Tuning a nanobody against a TfoX N-terminal domain

The target is a TfoX N-terminal domain-containing protein from Acidihalobacter, and the sequence used here may be just one domain of it. Its binding site combines a helix bearing small, hydrophobic and acidic side chains, an arginine-rich strand beside it, and an acidic patch from later in the chain.

Target sequence: MAKPHPDSEFVAYVLELMQPLGPVRARRMFGGHGLFLDDRMFALIVHGTLYLKTDDQNRKAFERHGLPPFSYTARNRVVSIAYHQAPEDSLEDADAMRAWAQSARAASLRAAR

Starting nanobody: QVQLQESGGGLVQAGGSLRLSCTVSGRTDGTYLMGWFRQAAGKGREFVAAMNRNGDKTYHTDSVKGRFTISKDSAKNTMYLQMNSLKPEDTAVYYCAHIYLDDDDGVVTLKYNWGQGTQVTVSS

Predicted complex (target, then binder):
């Protein structure tokens, strides 16, 4: 019998907080979960940490809060992607989560163009 | 199948306290949270608090932080919501919930098993 993913409790909690956004789904990805709305990824959970999609329009809000991008090593290099750690208060309050997650969804929609 | 039975609701004066209980029976394999939700008259059901399976991580909505505490007694398969400093706006039907992930071919969604609810009424 397969063991649950170690992030599964956190994924459940984040999905609960995100219910006001609509039918958010998680998809298992290598090492974590991608979070999708309307088949567009706007968030990522890896090793118990939530990351939200950023772009040139919203990145400074994350940087002002000292929220680093998700990074990983590929081919002996550190690669950072446009997903920044969510602020702690977004994990404590559904209204805060809605505001930060909507910013990420807007960035995801801009990227698809 | 998970079965949930709430108790401990009632009428209380503002500023008072109540402790709600949720007895959990049935199969509780896998990953889940246990939670409390509430529904005031004419409103949708809203999240109040949750805890992980082990009870060592807890979450509370901002309006109840510092006043409500979720906990469990593993020996009794019972989860509690201690409600202190109650206000009239806390008046609602309170529901215990088993919150779990449904994984269908790599697509993960949130699912719930609900209790029947217990009324909490806070008078002025």
């Amino acid at each position: 019998m397969a063991k649950p993913h170690p992030d599964s409790e956190f994924v459940a909690y984040v999905l609960e907080l995100m219910q006001p956004l609509g039918p958010v789904r998680a998809r298992r990805m290598f090492g974590g979960h991608g979070l999708f709305l309307d088949d567009r990824m706007f968030a990522l959970i890896v090793h118990g940490t939530l990351y939200l999609k950023t772009d040139d329009q919203n990145r400074k809000a994350f940087e002002r809060h000292g929220l680093p991008p998700f990074s990983y090593t590929a081919r002996n290099r550190v690669v950072s992607i446009a997903y920044h750690q969510a602020p702690e208060d977004s994990l404590e309050d559904a209204d805060a989560m809605r505001a930060w997650a909507q910013s990420a969804r807007a960035a995801s929609l801009r990227a698809a163009r | 199948q998970v079965q949930l039975q709430e108790s401990g609701g009632g009428l209380v004066q503002a500023g008072g306290s109540l402790r709600l209980s949720c007895t959990v029976s049935g199969r509780t394999d896998g990953t889940y949270l246990m939670g409390w939700f509430r529904q005031a008259a004419g409103k949708g059901r809203e999240f109040v608090a949750a805890m992980n399976r082990n009870g060592d991580k807890t979450y509370h909505t901002d309006s109840v932080k510092g006043r409500f505490t979720i906990s469990k007694d593993s020996a009794k398969n019972t989860m509690y919501l201690q409600m202190n400093s109650l206000k009239p706006e806390d008046t609602a039907v309170y529901y215990c919930a088993h919150i779990y992930l449904d994984d269908d071919d790599g697509v993960v969604t949130l699912k719930y098993n609900w209790g029947q609810g217990t009324q909490v009424t806070v008078s002025s």

Nothing here is measured in a lab: the structures are predicted, and each effect is judged from a model's assessment of the interface. Residues are numbered sequentially, without an antibody numbering scheme.

At the start, the nanobody's CDR1 and CDR2 meet the target helix around Ser8, Glu9 and Tyr13. CDR3 touches both that helix and the strand from Arg25 to Arg28, while framework residues reach target Glu16, Glu92 and Asp93. Every mutation is in the nanobody, and each mutant is built on and compared with the current lead, the best design up to that point.

1. Tyr59→Leu/Val107→Ile ranks higher than the starting design. In CDR2, Tyr59 rests against target Tyr13, and leucine keeps that contact while also reaching target Leu17. In CDR3, Ile107 lies against target Arg25 just as valine did. The broader hydrophobic contact at 59 is a plausible explanation, but the mutations arrive together, so neither can take the credit. Both are carried forward in the current lead.

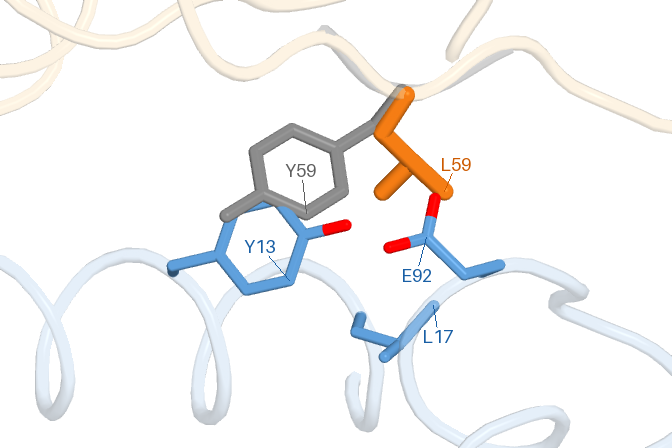
Tyr59→Leu near target Tyr13, Leu17 and Glu92, with the old binder laid onto the new pose and the old side chain in gray, the new one in orange and target residues in blue. Dashes in these pictures mark polar contacts in a single prediction; some don't hold up in repeat predictions, and the text doesn't count them.

2. Tyr112→Leu is predicted to bind much more weakly. In the current lead, this CDR3 tyrosine hydrogen-bonds to Glu16 on the target helix. Leucine is shorter and has no polar group to offer a carboxylate. The model cannot place the mutant with confidence, which suggests that the tyrosine helps anchor the whole complex.

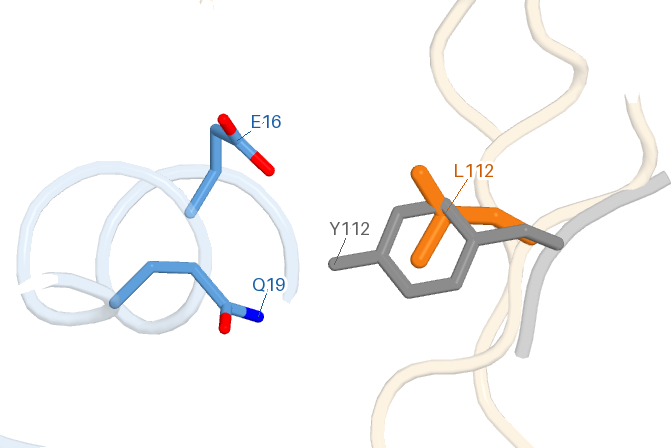
Tyr112→Leu, with target Glu16 and Gln19.

3. With Thr109→Phe/Tyr112→Ser, the modelled interface deteriorates sharply. Thr109 in CDR3 normally sits against target Arg25, and Tyr112 bonds to target Glu16, but the mutant has no reliable pose to inspect. Serine keeps a hydroxyl, though probably too close to the backbone to span the same gap. Since losing Tyr112 was already costly alone, this says little about Phe109.

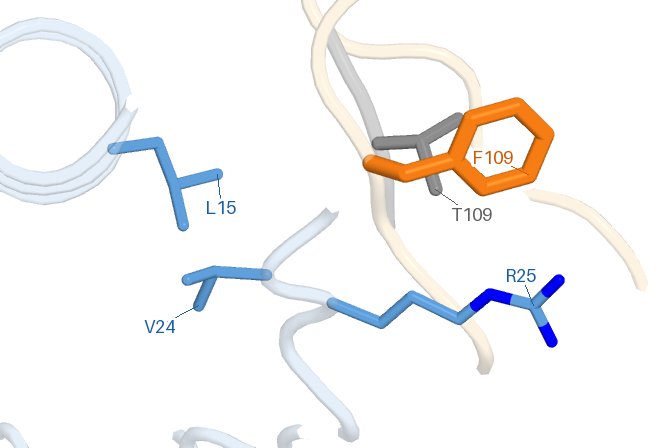
Thr109→Phe, with target Leu15, Val24 and Arg25.

4. Thr58→Ser/Val108→Ser ranks about level with the current lead and is not kept. CDR2 position 58 only grazes target Tyr13 with either residue. In CDR3, Ser108 gives up valine's packing against target Ala26 but retains the backbone hydrogen bond to it. That bond needs no particular side chain, which may be why the smaller residue is tolerated.

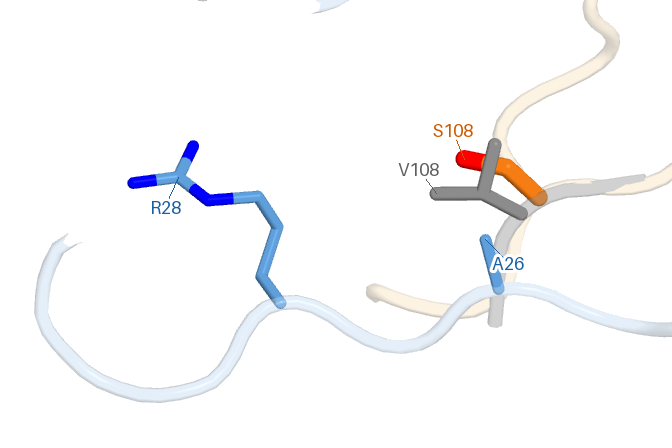
Val108→Ser, with target Ala26 and Arg28.

5. Ile107→Thr leaves the ranking essentially unchanged. Isoleucine's contact with target Arg25 gives way to a hydrogen bond between threonine and target Arg27. Arginine offers both a hydrocarbon stem and a polar tip, so this looks like an even trade between two ways of engaging the strand. The current lead keeps Ile107.

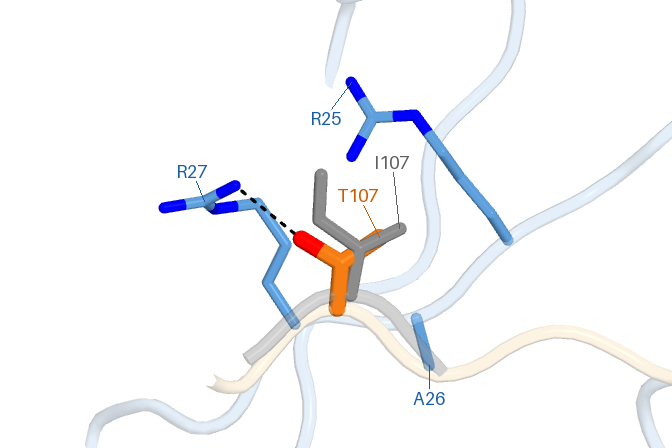
Ile107→Thr, with target Arg25, Ala26 and Arg27.

6. Tyr112→Val is strongly disfavored by the calculation. Valine cannot reproduce the tyrosine's hydrogen bond to target Glu16, and the placement of the nanobody again becomes uncertain. As with leucine, hydrophobic character alone seems a poor substitute for a long side chain ending in a hydrogen-bond donor.

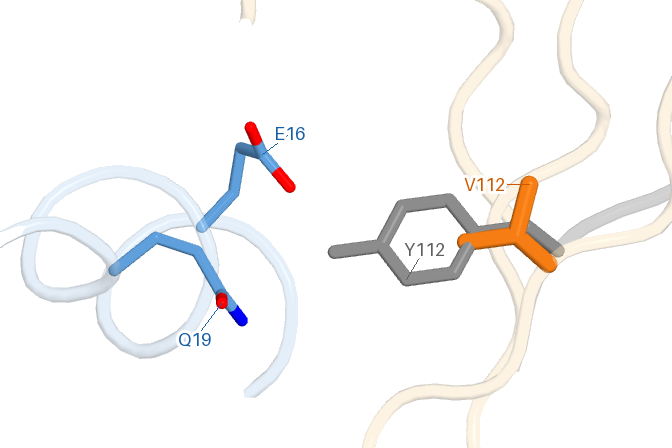
Tyr112→Val, with target Glu16 and Gln19.

7. Leu33→Tyr/Val108→Leu ranks far lower. In CDR1, Leu33 touches target Ala12, and the larger tyrosine spreads onto Glu9 and Tyr13 as well. Leu108 preserves both the backbone bond and the packing with target Ala26. The contacts do not explain the drop. A ring may crowd the helix, or leucine may fit the strand poorly, but this pair cannot tell us which.

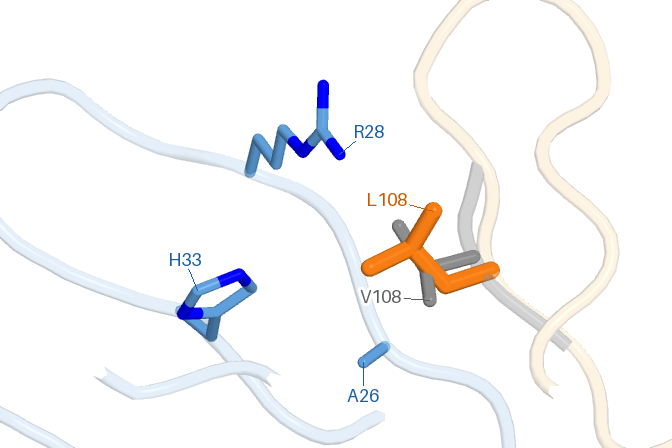
Val108→Leu, with target Ala26, Arg28 and His33.

8. Leu101→Tyr/Thr109→Asn is predicted to bind far worse. Leu101 in CDR3 nestles against target Ser8, Val11 and Ala12, while Thr109 leans on target Arg25. The mutant yields no trustworthy pose. Tyrosine may be too bulky for the spot leucine fills, although the more polar asparagine could also be responsible.

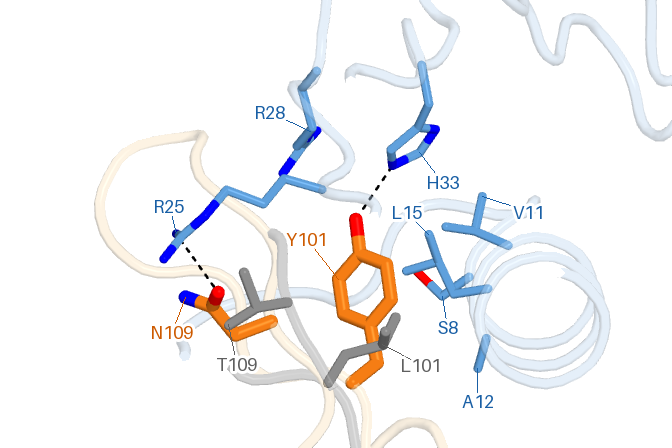
Leu101→Tyr/Thr109→Asn, with target Ser8, Val11, Ala12, Leu15, Arg25, Arg28 and His33.

9. Val108→Ile is favored by the calculation and joins the current lead. Like valine, isoleucine touches target Ala26 and bonds to it through the backbone. Nearby, the backbone hydrogen bond from nanobody Gly106 to target Arg28 disappears, so the contacts give no clear reason for the gain. Isoleucine may fill the space a little better while retaining the beta branching that suits an extended strand.

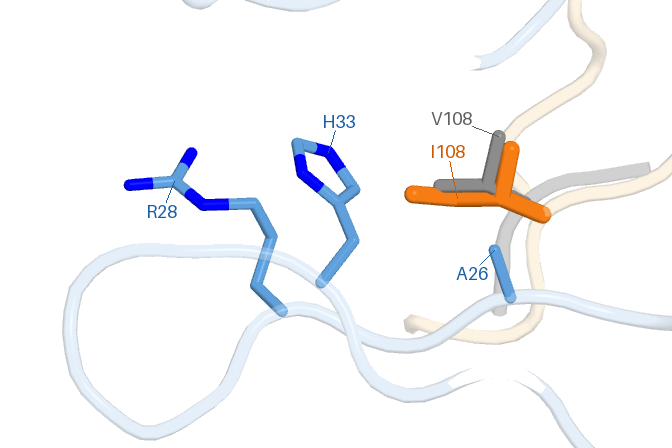
Val108→Ile, with target Ala26, Arg28 and His33.

10. The modelled interface deteriorates badly with Leu101→Tyr/Leu110→Phe. These CDR3 leucines cover adjoining parts of the target helix: Leu101 meets Ser8, Val11 and Ala12, and Leu110 meets Ala12, Leu15, Glu16 and Gln19. With rings at both positions, the model finds no dependable arrangement. Crowding is a reasonable guess, and Tyr101 is shared with mutant 8, but neither mutation is tested alone.

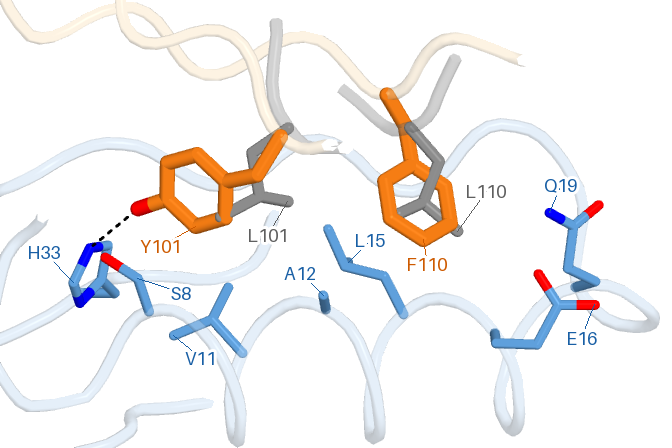
Leu101→Tyr/Leu110→Phe, with target Ser8, Val11, Ala12, Leu15, Glu16 and Gln19.

11. Ile107→Leu makes no real difference to the ranking, so isoleucine stays. Leucine keeps the contact with target Arg25 and extends to Arg27, while nanobody Leu59 loses a contact with target Glu92. Together with the threonine result, this suggests that position 107 is fairly accommodating.

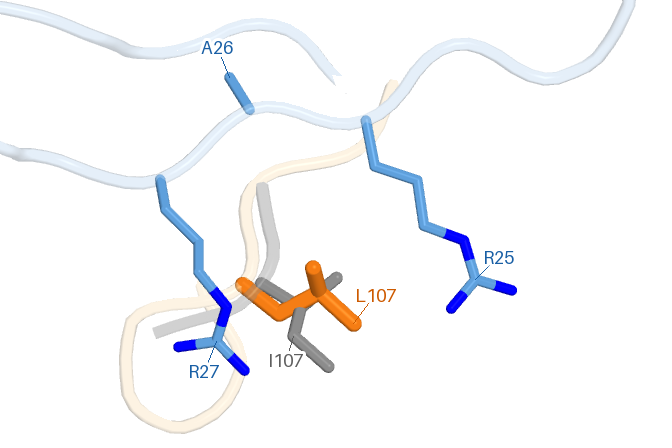
Ile107→Leu, with target Arg25, Ala26 and Arg27.

12. Leu110→Pro is predicted to bind more weakly. Leucine's broad contact with target Ala12, Leu15, Glu16 and Gln19 shrinks to a light brush against Leu15 and Val24. Nanobody Ile108 picks up target Arg28, but Leu59 and Lys65 both lose touch with target Glu92. Proline probably lacks the reach to cover the helix, and its ring may also constrain CDR3.

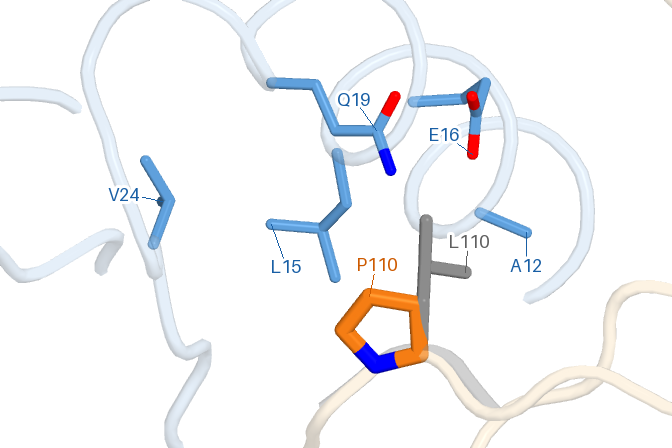
Leu110→Pro, with target Ala12, Leu15, Glu16, Gln19 and Val24.

13. Ile107→Asp/Ile108→Val ranks lower. Where isoleucine simply touched target Arg25, aspartate forms salt bridges with Arg25 and Arg27. Val108 keeps its interactions with Ala26, and target Arg28 regains a salt bridge with nanobody Asp103 and a backbone bond with Gly106, though Leu59 loses target Glu92. The added polar contacts bring no net gain, perhaps because charged groups must shed water to pair. The mutant also undoes the favorable Val108→Ile, so the aspartate is not necessarily to blame.

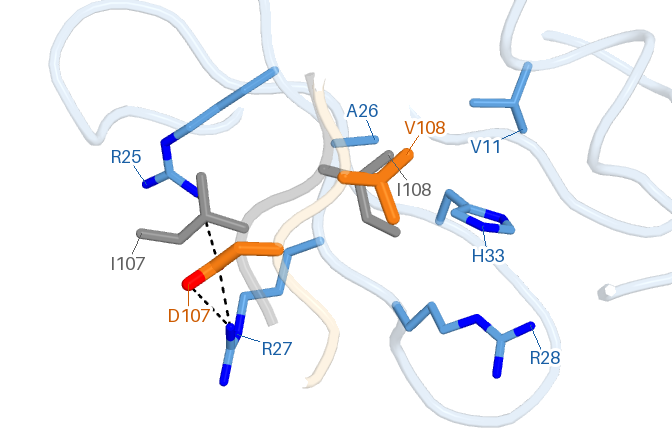
Ile107→Asp/Ile108→Val, with target Arg25, Ala26, Arg27 and Arg28.

14. The calculation heavily disfavors Lys57→His/Tyr112→Gln. Lys57 in CDR2 has no consistent target contact, and histidine only skims target Tyr13. Gln112 makes slight contact with target Glu16 and Gln19, without the tyrosine's hydrogen bond. Glutamine can donate such bonds but is shorter and more flexible. Given the earlier replacements at 112, this is the likelier source of the loss.

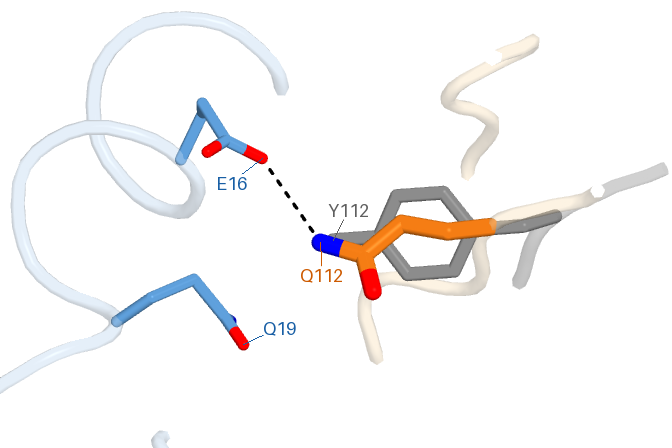
Tyr112→Gln, with target Glu16 and Gln19.

15. With Ile99→Tyr, the modelled interface improves. Isoleucine at this CDR3 position hardly reaches target Glu16, whereas tyrosine both lies against it and hydrogen-bonds to it, joining Tyr112 at the same carboxylate. Elsewhere, nanobody Leu59 and Lys65 release target Glu92, and Lys65 forms a salt bridge with Asp93. Closer engagement of Glu16 is the most direct explanation, and Tyr99 enters the current lead.

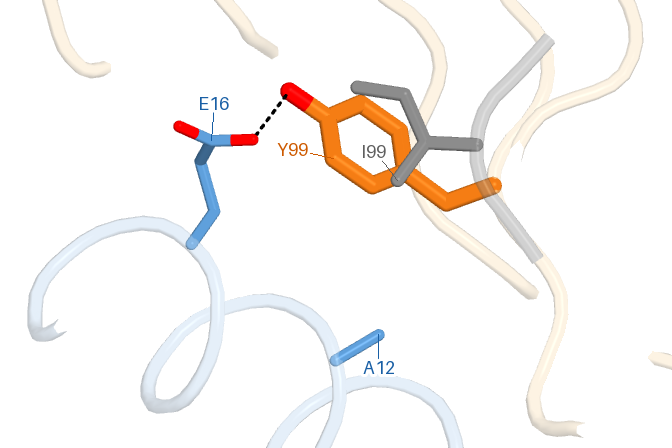
Ile99→Tyr, with target Ala12 and Glu16.

16. Ile108→Leu/Thr109→Val is predicted to bind worse. In the current lead, Ile108 touches both Ala26 and Arg28 of the target. Leucine keeps Ala26, including the backbone bond, but loses Arg28. Val109 sits against target Arg25 as threonine did, now without a hydroxyl. Isoleucine's shape may suit the strand better, although the change at 109 could also contribute.

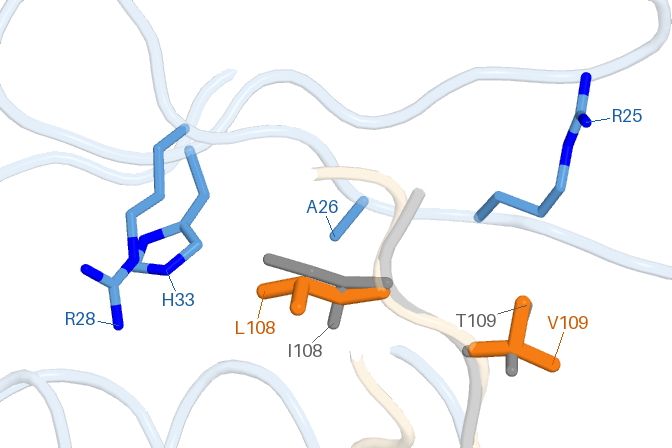
Ile108→Leu/Thr109→Val, with target Arg25, Ala26, Arg28 and His33.

17. Tyr32→His ranks much the same as the current lead and is not adopted. In CDR1, the tyrosine's contact with target Ser8 is replaced by a hydrogen bond from the backbone of His32 to target Glu9. Either way of meeting this end of the helix appears to serve about equally well.

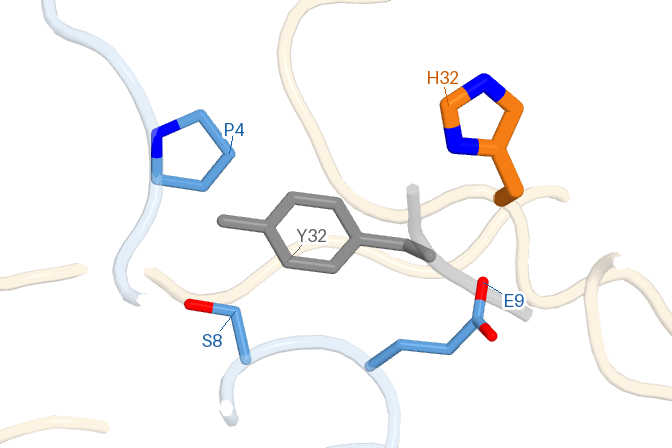
Tyr32→His, with target Pro4, Ser8 and Glu9.

The best design overall is mutant 15, which carries Tyr59→Leu/Ile99→Tyr/Val107→Ile/Val108→Ile. It ranks far higher than the starting nanobody, and its interface is predicted with confidence.

Final nanobody: QVQLQESGGGLVQAGGSLRLSCTVSGRTDGTYLMGWFRQAAGKGREFVAAMNRNGDKTLHTDSVKGRFTISKDSAKNTMYLQMNSLKPEDTAVYYCAHYYLDDDDGIITLKYNWGQGTQVTVSS

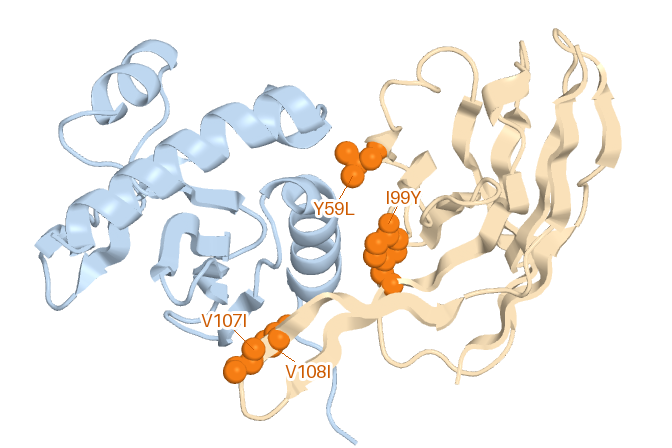
The whole final complex, with the target in pale blue, the nanobody in pale orange and the side chains that differ from the start as orange spheres.

What the predictions favor against this target is, above all, tyrosines directed at Glu16 on its helix. Nanobody Tyr112 and Tyr99 supply the reach and the hydroxyls, and every mutant lacking Tyr112 ranks far lower. Around them, the models favor leucines: 101 and 110 over target Val11, Ala12 and Leu15, 33 against Ala12 and Tyr13, and 59 against Tyr13 and Leu17, though that last change is only tested in a pair.

Along the target strand, the predictions favor a backbone hydrogen bond to Ala26, with isoleucine the best side chain tried at nanobody position 108. Threonine remains the choice at 109, where alternatives appear only in lower-ranking pairs. Position 107 accepts isoleucine, leucine or threonine, and 32 takes tyrosine or histidine.

The calculations argue against replacing Tyr112 or putting proline at 110. They also counsel caution with aromatic rings at 33, 101 and 110, on the evidence of double mutants, and with assuming that extra salt bridges to the target's arginines will improve a design.